A helical protein surface that mixes hydrocarbon side chains with charged ones poses a double problem: a binder must cover the nonpolar groups without stranding their polar neighbors away from water. The target here, a type II toxin-antitoxin system RelE/ParE family toxin from Christensenella, presented such a site to a nanobody. All structures and outcomes described were predicted by computation, and none was measured.

Target sequence: MGYKVRLTESARKDLRGIGDYIYFDLKEPETSRDIVQGILDSAEALRETPARHEFIDNKVLAKMGVRKQYYKNYVVFYRIIETALEVQIFAILHMRVDAKAVLIKRLK

Starting nanobody: QVQLQESGGGLVQAGGSLRLSCAVSGIIYSRYHSYWYRQAPGKQRELVAIIYILGLTLYADSAKGRFTISRDNTKNTVYLQMDNLKPEDTAVYYCNAKVGGVSYWGQGTQVTVSS

A model of the two together, with the target as the first chain:
């Protein structure tokens, strides 16, 4: 029995924005669906071994338990809520985005 | 074996509502993304709505604000609630499930919207 995986509302908005940008701005609906599916499949897989992935490089955020997992050019940021057996995904950002400020704001 | 069965189609007046159902069998657990497509005579099949795993949804522009995709995991059934129907929504509606990179299709259900 593994963890349950949840996306916060902010993470849902992140992923919807990524999907919409590729679909409508880049006009690549198939790529949009493939990227969104891949990110979500990668996120769901965290339910089995969530602690095997690296902590974020930032020292403060790592002490707060922030971990990351890549899917192509995107990064899924999450924490493990042990008391609830939950993997909480709270940000999904393109690897070129300066994530630090975004992550700090969402944690406080 | 994986099987998808659509139901709930029919004839309805413009402005009316229908709820389509897609019963999914042959999959023990629902690690699958679900889609509704439609195809009108003489046109290409087009995406209507998606419900991904973990509950994220996406709608085609033609469906936004009028259609709602949902899933009942206890019945292993995907729904499409269609409100404020228009004659241009007339089509055969197909459900699709994607499991392990493989797509499975239902037989389709006819929706006809009269003016």
């Amino acid at each position: 029995m593994g963890y349950k995986v949840r996306l916060t509302e902010s993470a849902r908005k992140d992923l919807r924005g990524i999907g919409d940008y590729i679909y409508f701005d880049l006009k690549e609906p198939e790529t949009s669906r493939d990227i969104v599916q891949g990110i979500l499949d990668s996120a769901e897989a965290l339910r089995e071994t969530p602690a095997r992935h690296e902590f974020i490089d930032n020292k403060v955020l790592a002490k707060m338990g922030v971990r990351k997992q890549y899917y192509k050019n995107y990064v899924v940021f999450y924490r493990i809520i042990e008391t609830a057996l939950e993997v909480q995904i709270f940000a999904i950002l393109h690897m070129r985005v300066d994530a630090k400020a975004v992550l700090i704001k969402r944690l406080k | 074996q994986v099987q998808l069965q659509e139901s709930g189609g029919g004839l309805v007046q413009a402005g009316g509502s229908l709820r389509l159902s897609c019963a999914v069998s042959g999959i023990i657990y629902s690690r699958y993304h679900s889609y509704w497509y439609r195809q009108a005579p003489g046109k290409q099949r087009e995406l209507v709505a998606i419900i991904y795993i973990l509950g994220l949804t996406l709608y085609a522009d033609s469906a936004k604000g009028r259609f709602t995709i949902s899933r009942d995991n206890t019945k292993n059934t995907v729904y499409l609630q269609m409100d404020n129907l228009k004659p241009e929504d007339t089509a055969v509606y197909y459900c699709n499930a994607k499991v392990g990179g493989v797509s499975y299709w239902g037989q389709g259900t006819q929706v006809t919207v009269s003016s």

Numbering runs sequentially along each chain rather than by an antibody scheme. Each step altered the parent, meaning the best nanobody so far, and its changes were discarded unless stated otherwise.

The first step changed Arg31 to Tyr and Tyr35 to Phe in CDR1. The arginine had grazed target Glu44, and the tyrosine had hydrogen-bonded to target Gln37. Predicted binding was reduced. Tyr31 lay against Glu44, Phe35 against target Arg33 and binder Lys98 against Gln37, but these contacts perhaps failed to repay the lost hydrogen bond.

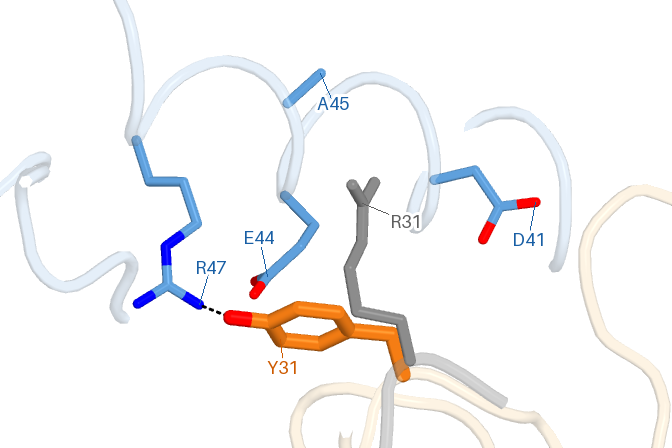
Arg31 to Tyr, with the old side chain in gray, the new one in orange and target Asp41, Glu44, Ala45 and Arg47 in blue. Only one of the repeated predictions is pictured each time, with dashes for its possible hydrogen bonds; the description keeps to bonds found in a majority of the models.

Arg31 to Lys was paired with Tyr52 to Thr, in CDR2, where the ring had rested on target Val36, Gln37 and Leu40. The variant came out far behind in the prediction and had no reliable placement. Threonine was probably too short to cover that stretch of helix.

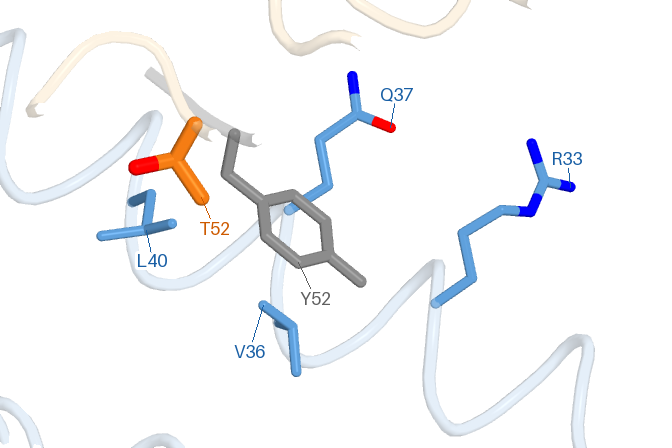
Tyr52 to Thr, beside target Arg33, Val36, Gln37 and Leu40.

Next came His33 to Leu and Ile53 to Arg. The histidine had touched target Gln37 and hydrogen-bonded to Asp41, while the isoleucine met target Leu40, Asp41 and Glu44. The pair was predicted to impair binding. No dependable structure emerged, so any attraction between arginine and the nearby acids apparently did not offset the losses.

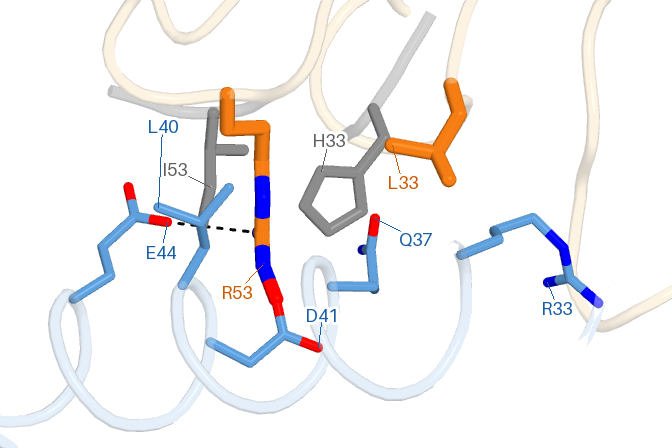
His33 to Leu and Ile53 to Arg, near target Gln37, Leu40, Asp41 and Glu44.

Arg31 to Tyr returned with Leu54 to Ile. The leucine had nestled against target Val5, Leu7 and Leu40, its backbone hydrogen-bonded to Arg12. Predicted binding was greatly reduced, and the pose was uncertain. Branching next to the backbone may have spoiled the fit, although that change was not tested alone.

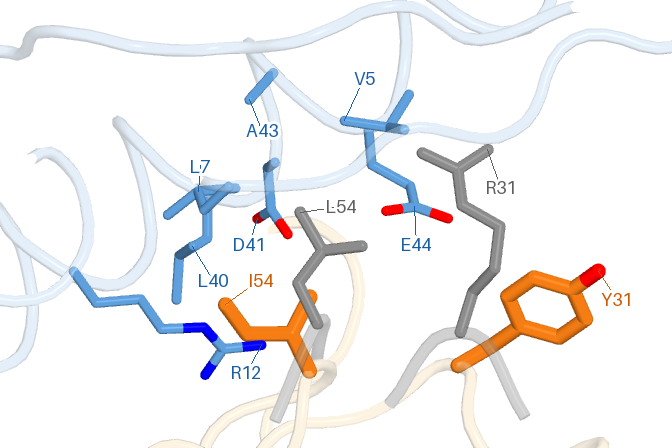
Leu54 to Ile and Arg31 to Tyr, with target Val5, Leu7, Arg12, Leu40 and Glu44.

Gly55 to Ser and Leu56 to Ser replaced a glycine that brushed target Arg12 and a leucine that covered target Arg12, Leu15 and Leu40. This design came out behind in the prediction, without a settled pose. A small polar serine at 56 would plausibly leave the target's leucines uncovered.

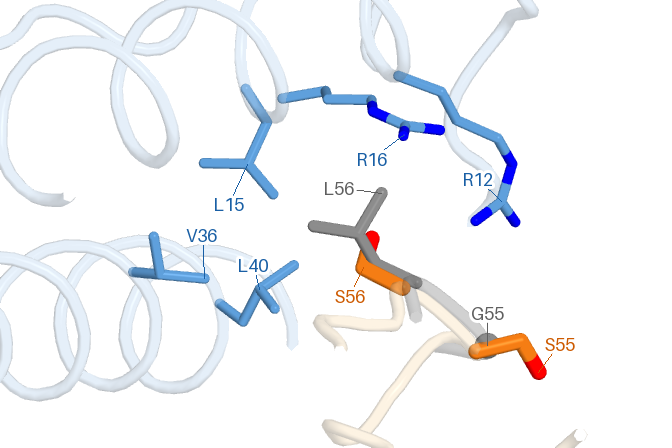
Gly55 to Ser and Leu56 to Ser, near target Arg12, Leu15 and Leu40.

The same segment then received Gly55 to Asp, Leu56 to Phe and Thr57 to Ile; the threonine had scarcely reached target Arg16. Predicted binding was greatly improved, and all three changes entered the parent. Phe56 spanned target Leu15, Arg16, Val36 and Leu40, the Ile57 backbone hydrogen-bonded to Arg16, and Asp55 only skimmed Arg12. Broader nonpolar cover and the new bond were likely contributors, though their shares could not be separated.

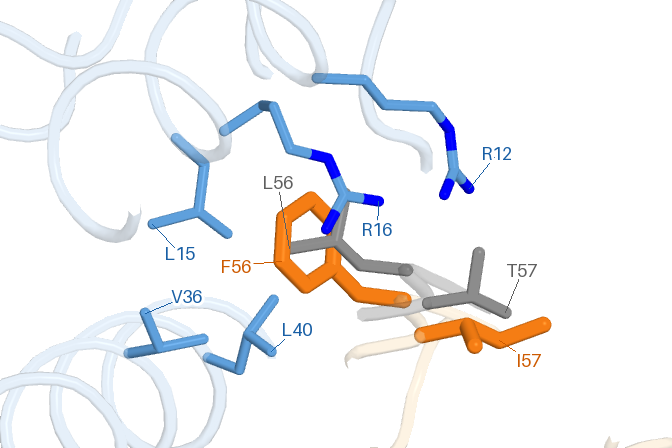
Leu56 to Phe and Thr57 to Ile, with target Leu15, Arg16, Val36 and Leu40.

Tyr52 to Glu and Phe56 to Tyr altered two rings lying on target Val36 and Leu40. In this parent, Tyr52 also hydrogen-bonded to the backbone of target Arg33. The modelled interface deteriorated sharply. New hydrogen bonds joined Glu52 and Lys98 to target Gln37, Tyr56 to target Arg16, and Asp55 to target Arg12. However, position 52 lost Val36 and its bond to Arg33, which binder Ile50 also left. The added polar groups may have cost more to strip of water than their bonds returned.

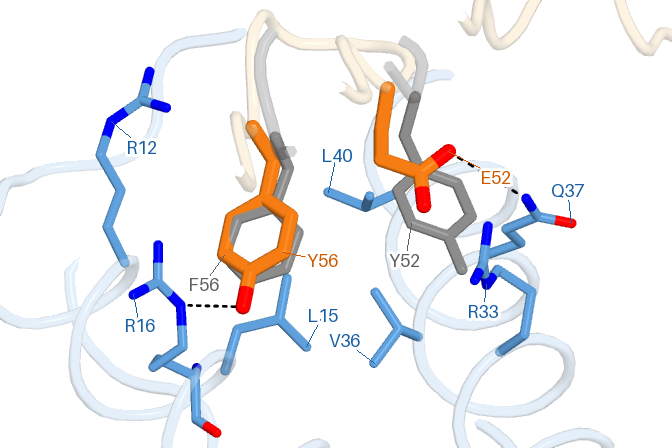
Tyr52 to Glu and Phe56 to Tyr, among target Arg16, Arg33, Val36, Gln37 and Leu40.

Ile53 to Leu, at the contact with target Leu40, Asp41 and Glu44, accompanied Asp55 to Gly, at the fringe of target Arg12. Predicted binding was reduced. Leu53 retained only Glu44 and Gly55 remained marginal, suggesting that isoleucine's shape mattered, though the lost charge could also have contributed.

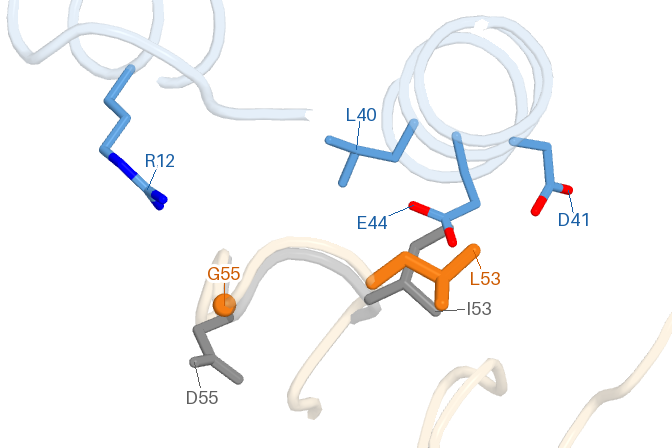
Ile53 to Leu and Asp55 to Gly, with target Arg12, Leu40, Asp41 and Glu44.

Leu54 to Ile and Phe56 to Arg replaced the residues covering target Val5 and Leu7 on one side of Leu40, and Leu15 and Val36 on another. The variant fell far behind in the prediction and could not be placed with confidence. Arginine would bring positive charge to a nonpolar patch beside target Arg16, a probable mismatch.

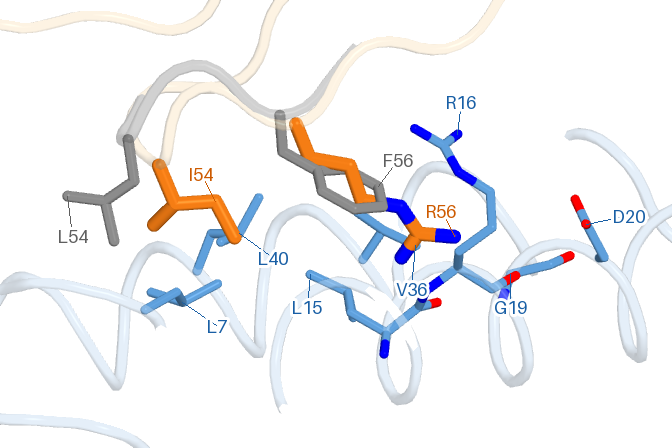
Leu54 to Ile and Phe56 to Arg, laid onto the parent's pose near target Leu7, Leu15, Arg16, Val36 and Leu40.

Another step combined Arg31 to Ser, Tyr52 to Phe and Leu54 to Pro. In this parent Arg31 formed a salt bridge with target Glu44 while lying against the like-charged Arg47; the other two shared target Leu40. The changes were predicted to impair binding severely, and no clear pose resulted. Proline may have distorted the loop, but the salt bridge and tyrosine hydroxyl were removed too.

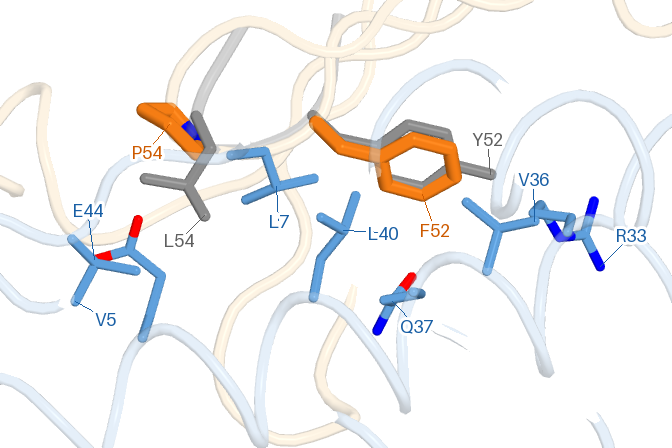
Tyr52 to Phe and Leu54 to Pro, near target Val5, Leu7, Val36, Gln37 and Leu40.

Tyr35 to Phe, at the hydrogen bond to target Gln37, was then joined to Phe56 to Trp, over target Leu15, Arg16, Val36 and Leu40. The modelled interface deteriorated markedly. Phe35 hardly reached Gln37, Trp56 exchanged Val36 for target Arg12, and binder Ile57 lost its bond to Arg16. The larger ring possibly displaced the adjoining backbone.

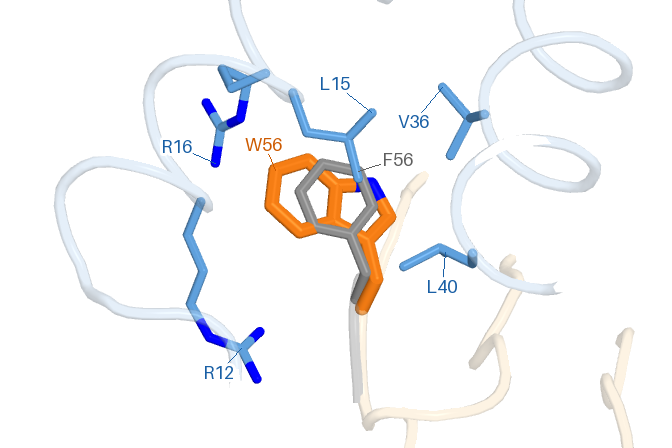
Phe56 to Trp, with target Arg12, Leu15, Arg16, Val36 and Leu40.

Tyr52 to Ile replaced the ring on target Val36, Gln37 and Leu40, while Lys98 to Leu altered a CDR3 residue in glancing contact with Gln37. Predicted binding was strongly reduced, leaving the geometry unresolved. Given the lysine's minor role, losing the ring seemed the likelier cause.

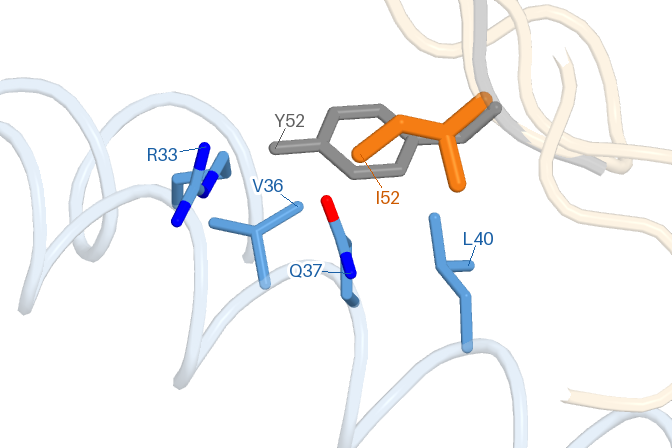
Tyr52 to Ile, beside target Arg33, Val36, Gln37 and Leu40.

Tyr52 to Lys, over that same helix, came with Asp55 to Ala, near target Arg12. This pair came out far behind in the prediction, with no trustworthy pose. A flexible cation near target Arg33 was presumably a poor substitute for a flat ring.

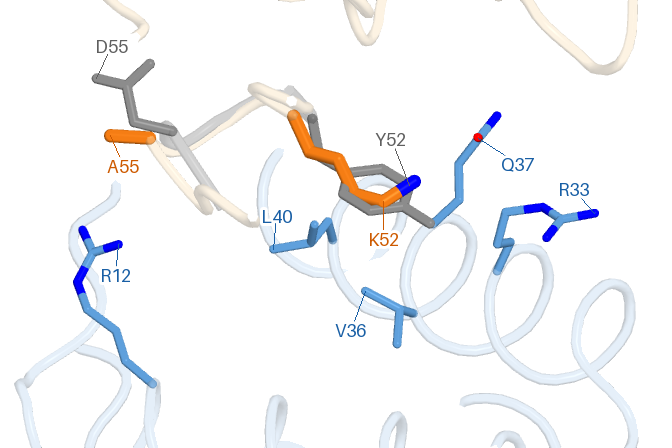
Tyr52 to Lys and Asp55 to Ala, with target Arg12, Arg33, Val36, Gln37 and Leu40.

Tyr52 to Phe and Ile53 to Phe changed neighbors that both touched target Leu40. Predicted binding was greatly reduced. Phe52 preserved the ring contacts but not the bond to the backbone of target Arg33, Phe53 met only target Glu44, and binder Leu54 slipped off Leu40. Binder Tyr35 and Tyr37 gained contacts with Arg33, as did binder Asp61 with target Phe24, suggesting that the nanobody had shifted on the site.

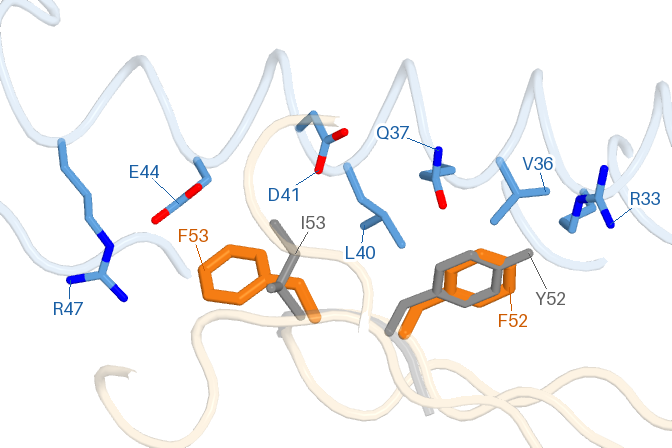
Tyr52 to Phe and Ile53 to Phe, near target Arg33, Gln37, Leu40, Asp41 and Glu44.

Leu54 to Phe, over target Val5, Leu7 and Leu40, was combined with Leu58 to Thr, at the edge of target Arg16. The modelled interface improved, and this variant became the parent. Phe54 kept the leucine's contacts and added target Ala43 and Glu44, while Thr58 stayed peripheral. Either wider cover or a more polar rim might have helped.

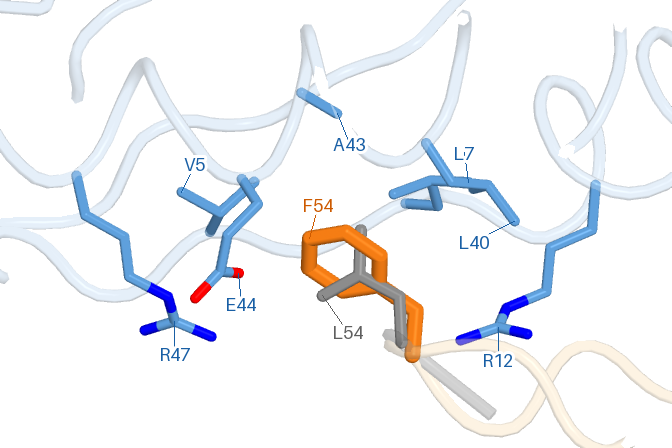
Leu54 to Phe, with target Val5, Leu7, Leu40, Ala43 and Glu44.

Tyr52 to Trp and Ile57 to Phe enlarged the ring on target Val36, Gln37 and Leu40 and the residue bonded to target Arg16. The pair was predicted to impair binding. Trp52 added target Arg33, but Phe57 made no lasting contact, and binder Phe56 traded Val36 for target Leu7 and Arg12. The extra bulk may have repositioned the loop.

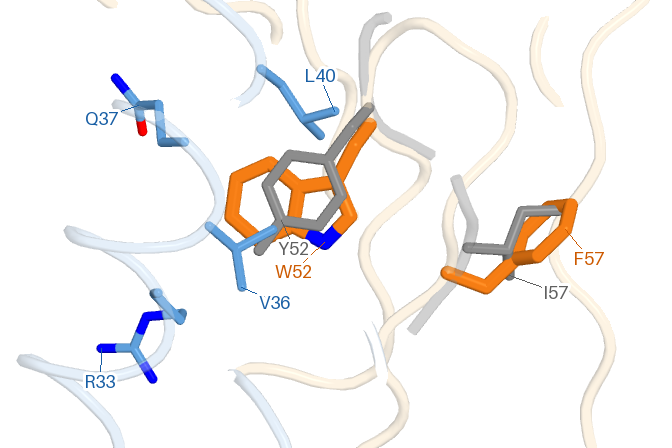
Tyr52 to Trp and Ile57 to Phe, with target Arg33, Val36, Gln37 and Leu40.

Ile28 to Asp changed a CDR1 residue without a stable target contact, and Phe54 to Leu removed the ring reaching target Ala43 and Glu44. The variant came out ahead in the prediction, and both changes were kept. Leu54 resumed its earlier contacts and Asp28 stayed off the interface. Backbone hydrogen bonds formed from binder Asp55 to target Arg12 and from binder Gly100 to target Gln37, while binder Arg31 left both Glu44 and the like-charged target Arg47. Contacts at the changed positions did not explain the gain.

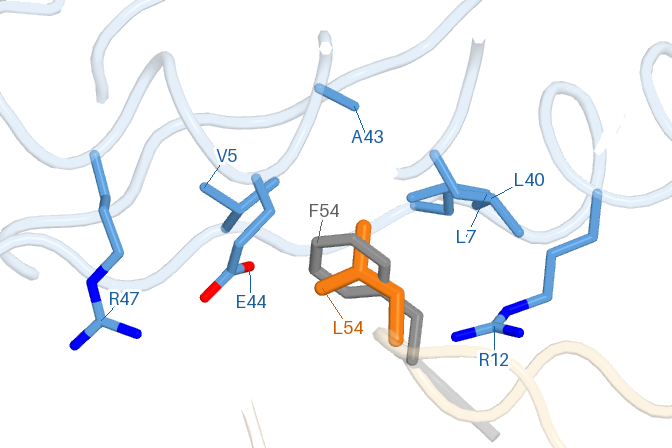
Phe54 to Leu, with target Val5, Leu7, Leu40, Ala43 and Glu44.

That design was the best overall, far ahead of the start in the prediction and with a confidently modelled interface. It carried Ile28 to Asp, Gly55 to Asp, Leu56 to Phe, Thr57 to Ile and Leu58 to Thr.

Final nanobody: QVQLQESGGGLVQAGGSLRLSCAVSGIDYSRYHSYWYRQAPGKQRELVAIIYILDFITYADSAKGRFTISRDNTKNTVYLQMDNLKPEDTAVYYCNAKVGGVSYWGQGTQVTVSS

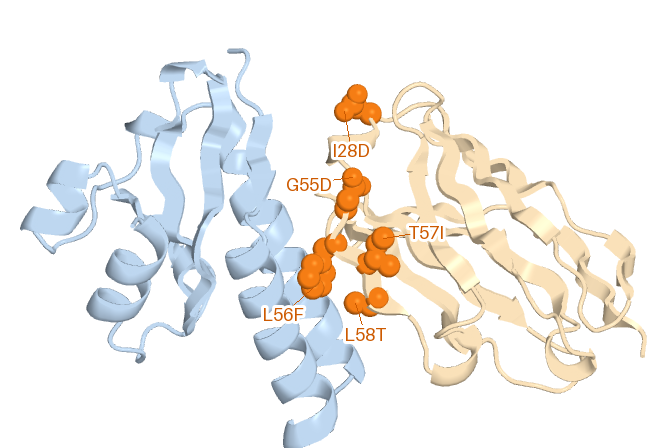
The final complex, with the target in pale blue, the binder in pale orange and side chains that differ from the start as orange spheres.

The predictions favored a closely fitted, largely nonpolar CDR2 gathered around target Leu40. Tyrosine at 52 and isoleucine at 53 lay along the helix, leucine or phenylalanine at 54 reached target Val5 and Leu7, and phenylalanine at 56 covered target Leu15 and Val36. Hydrogen bonds bordered this core, from binder His33 and Tyr35 to target Asp41 and Gln37, and from the binder backbone at 54, 55, 57 and 100 to target Arg12, Arg16 and Gln37. Acidic or polar side chains were accepted at the peripheral positions 28, 55 and 58.

Although changes were never tested singly, the predictions disfavored every variant that replaced binder His33, Tyr35, Tyr52 or Ile53, put isoleucine or proline at 54, or placed serine, arginine, tyrosine or tryptophan at 56. They favored matching the shape of the nonpolar patch over adding charge or hydrogen-bonding groups within it.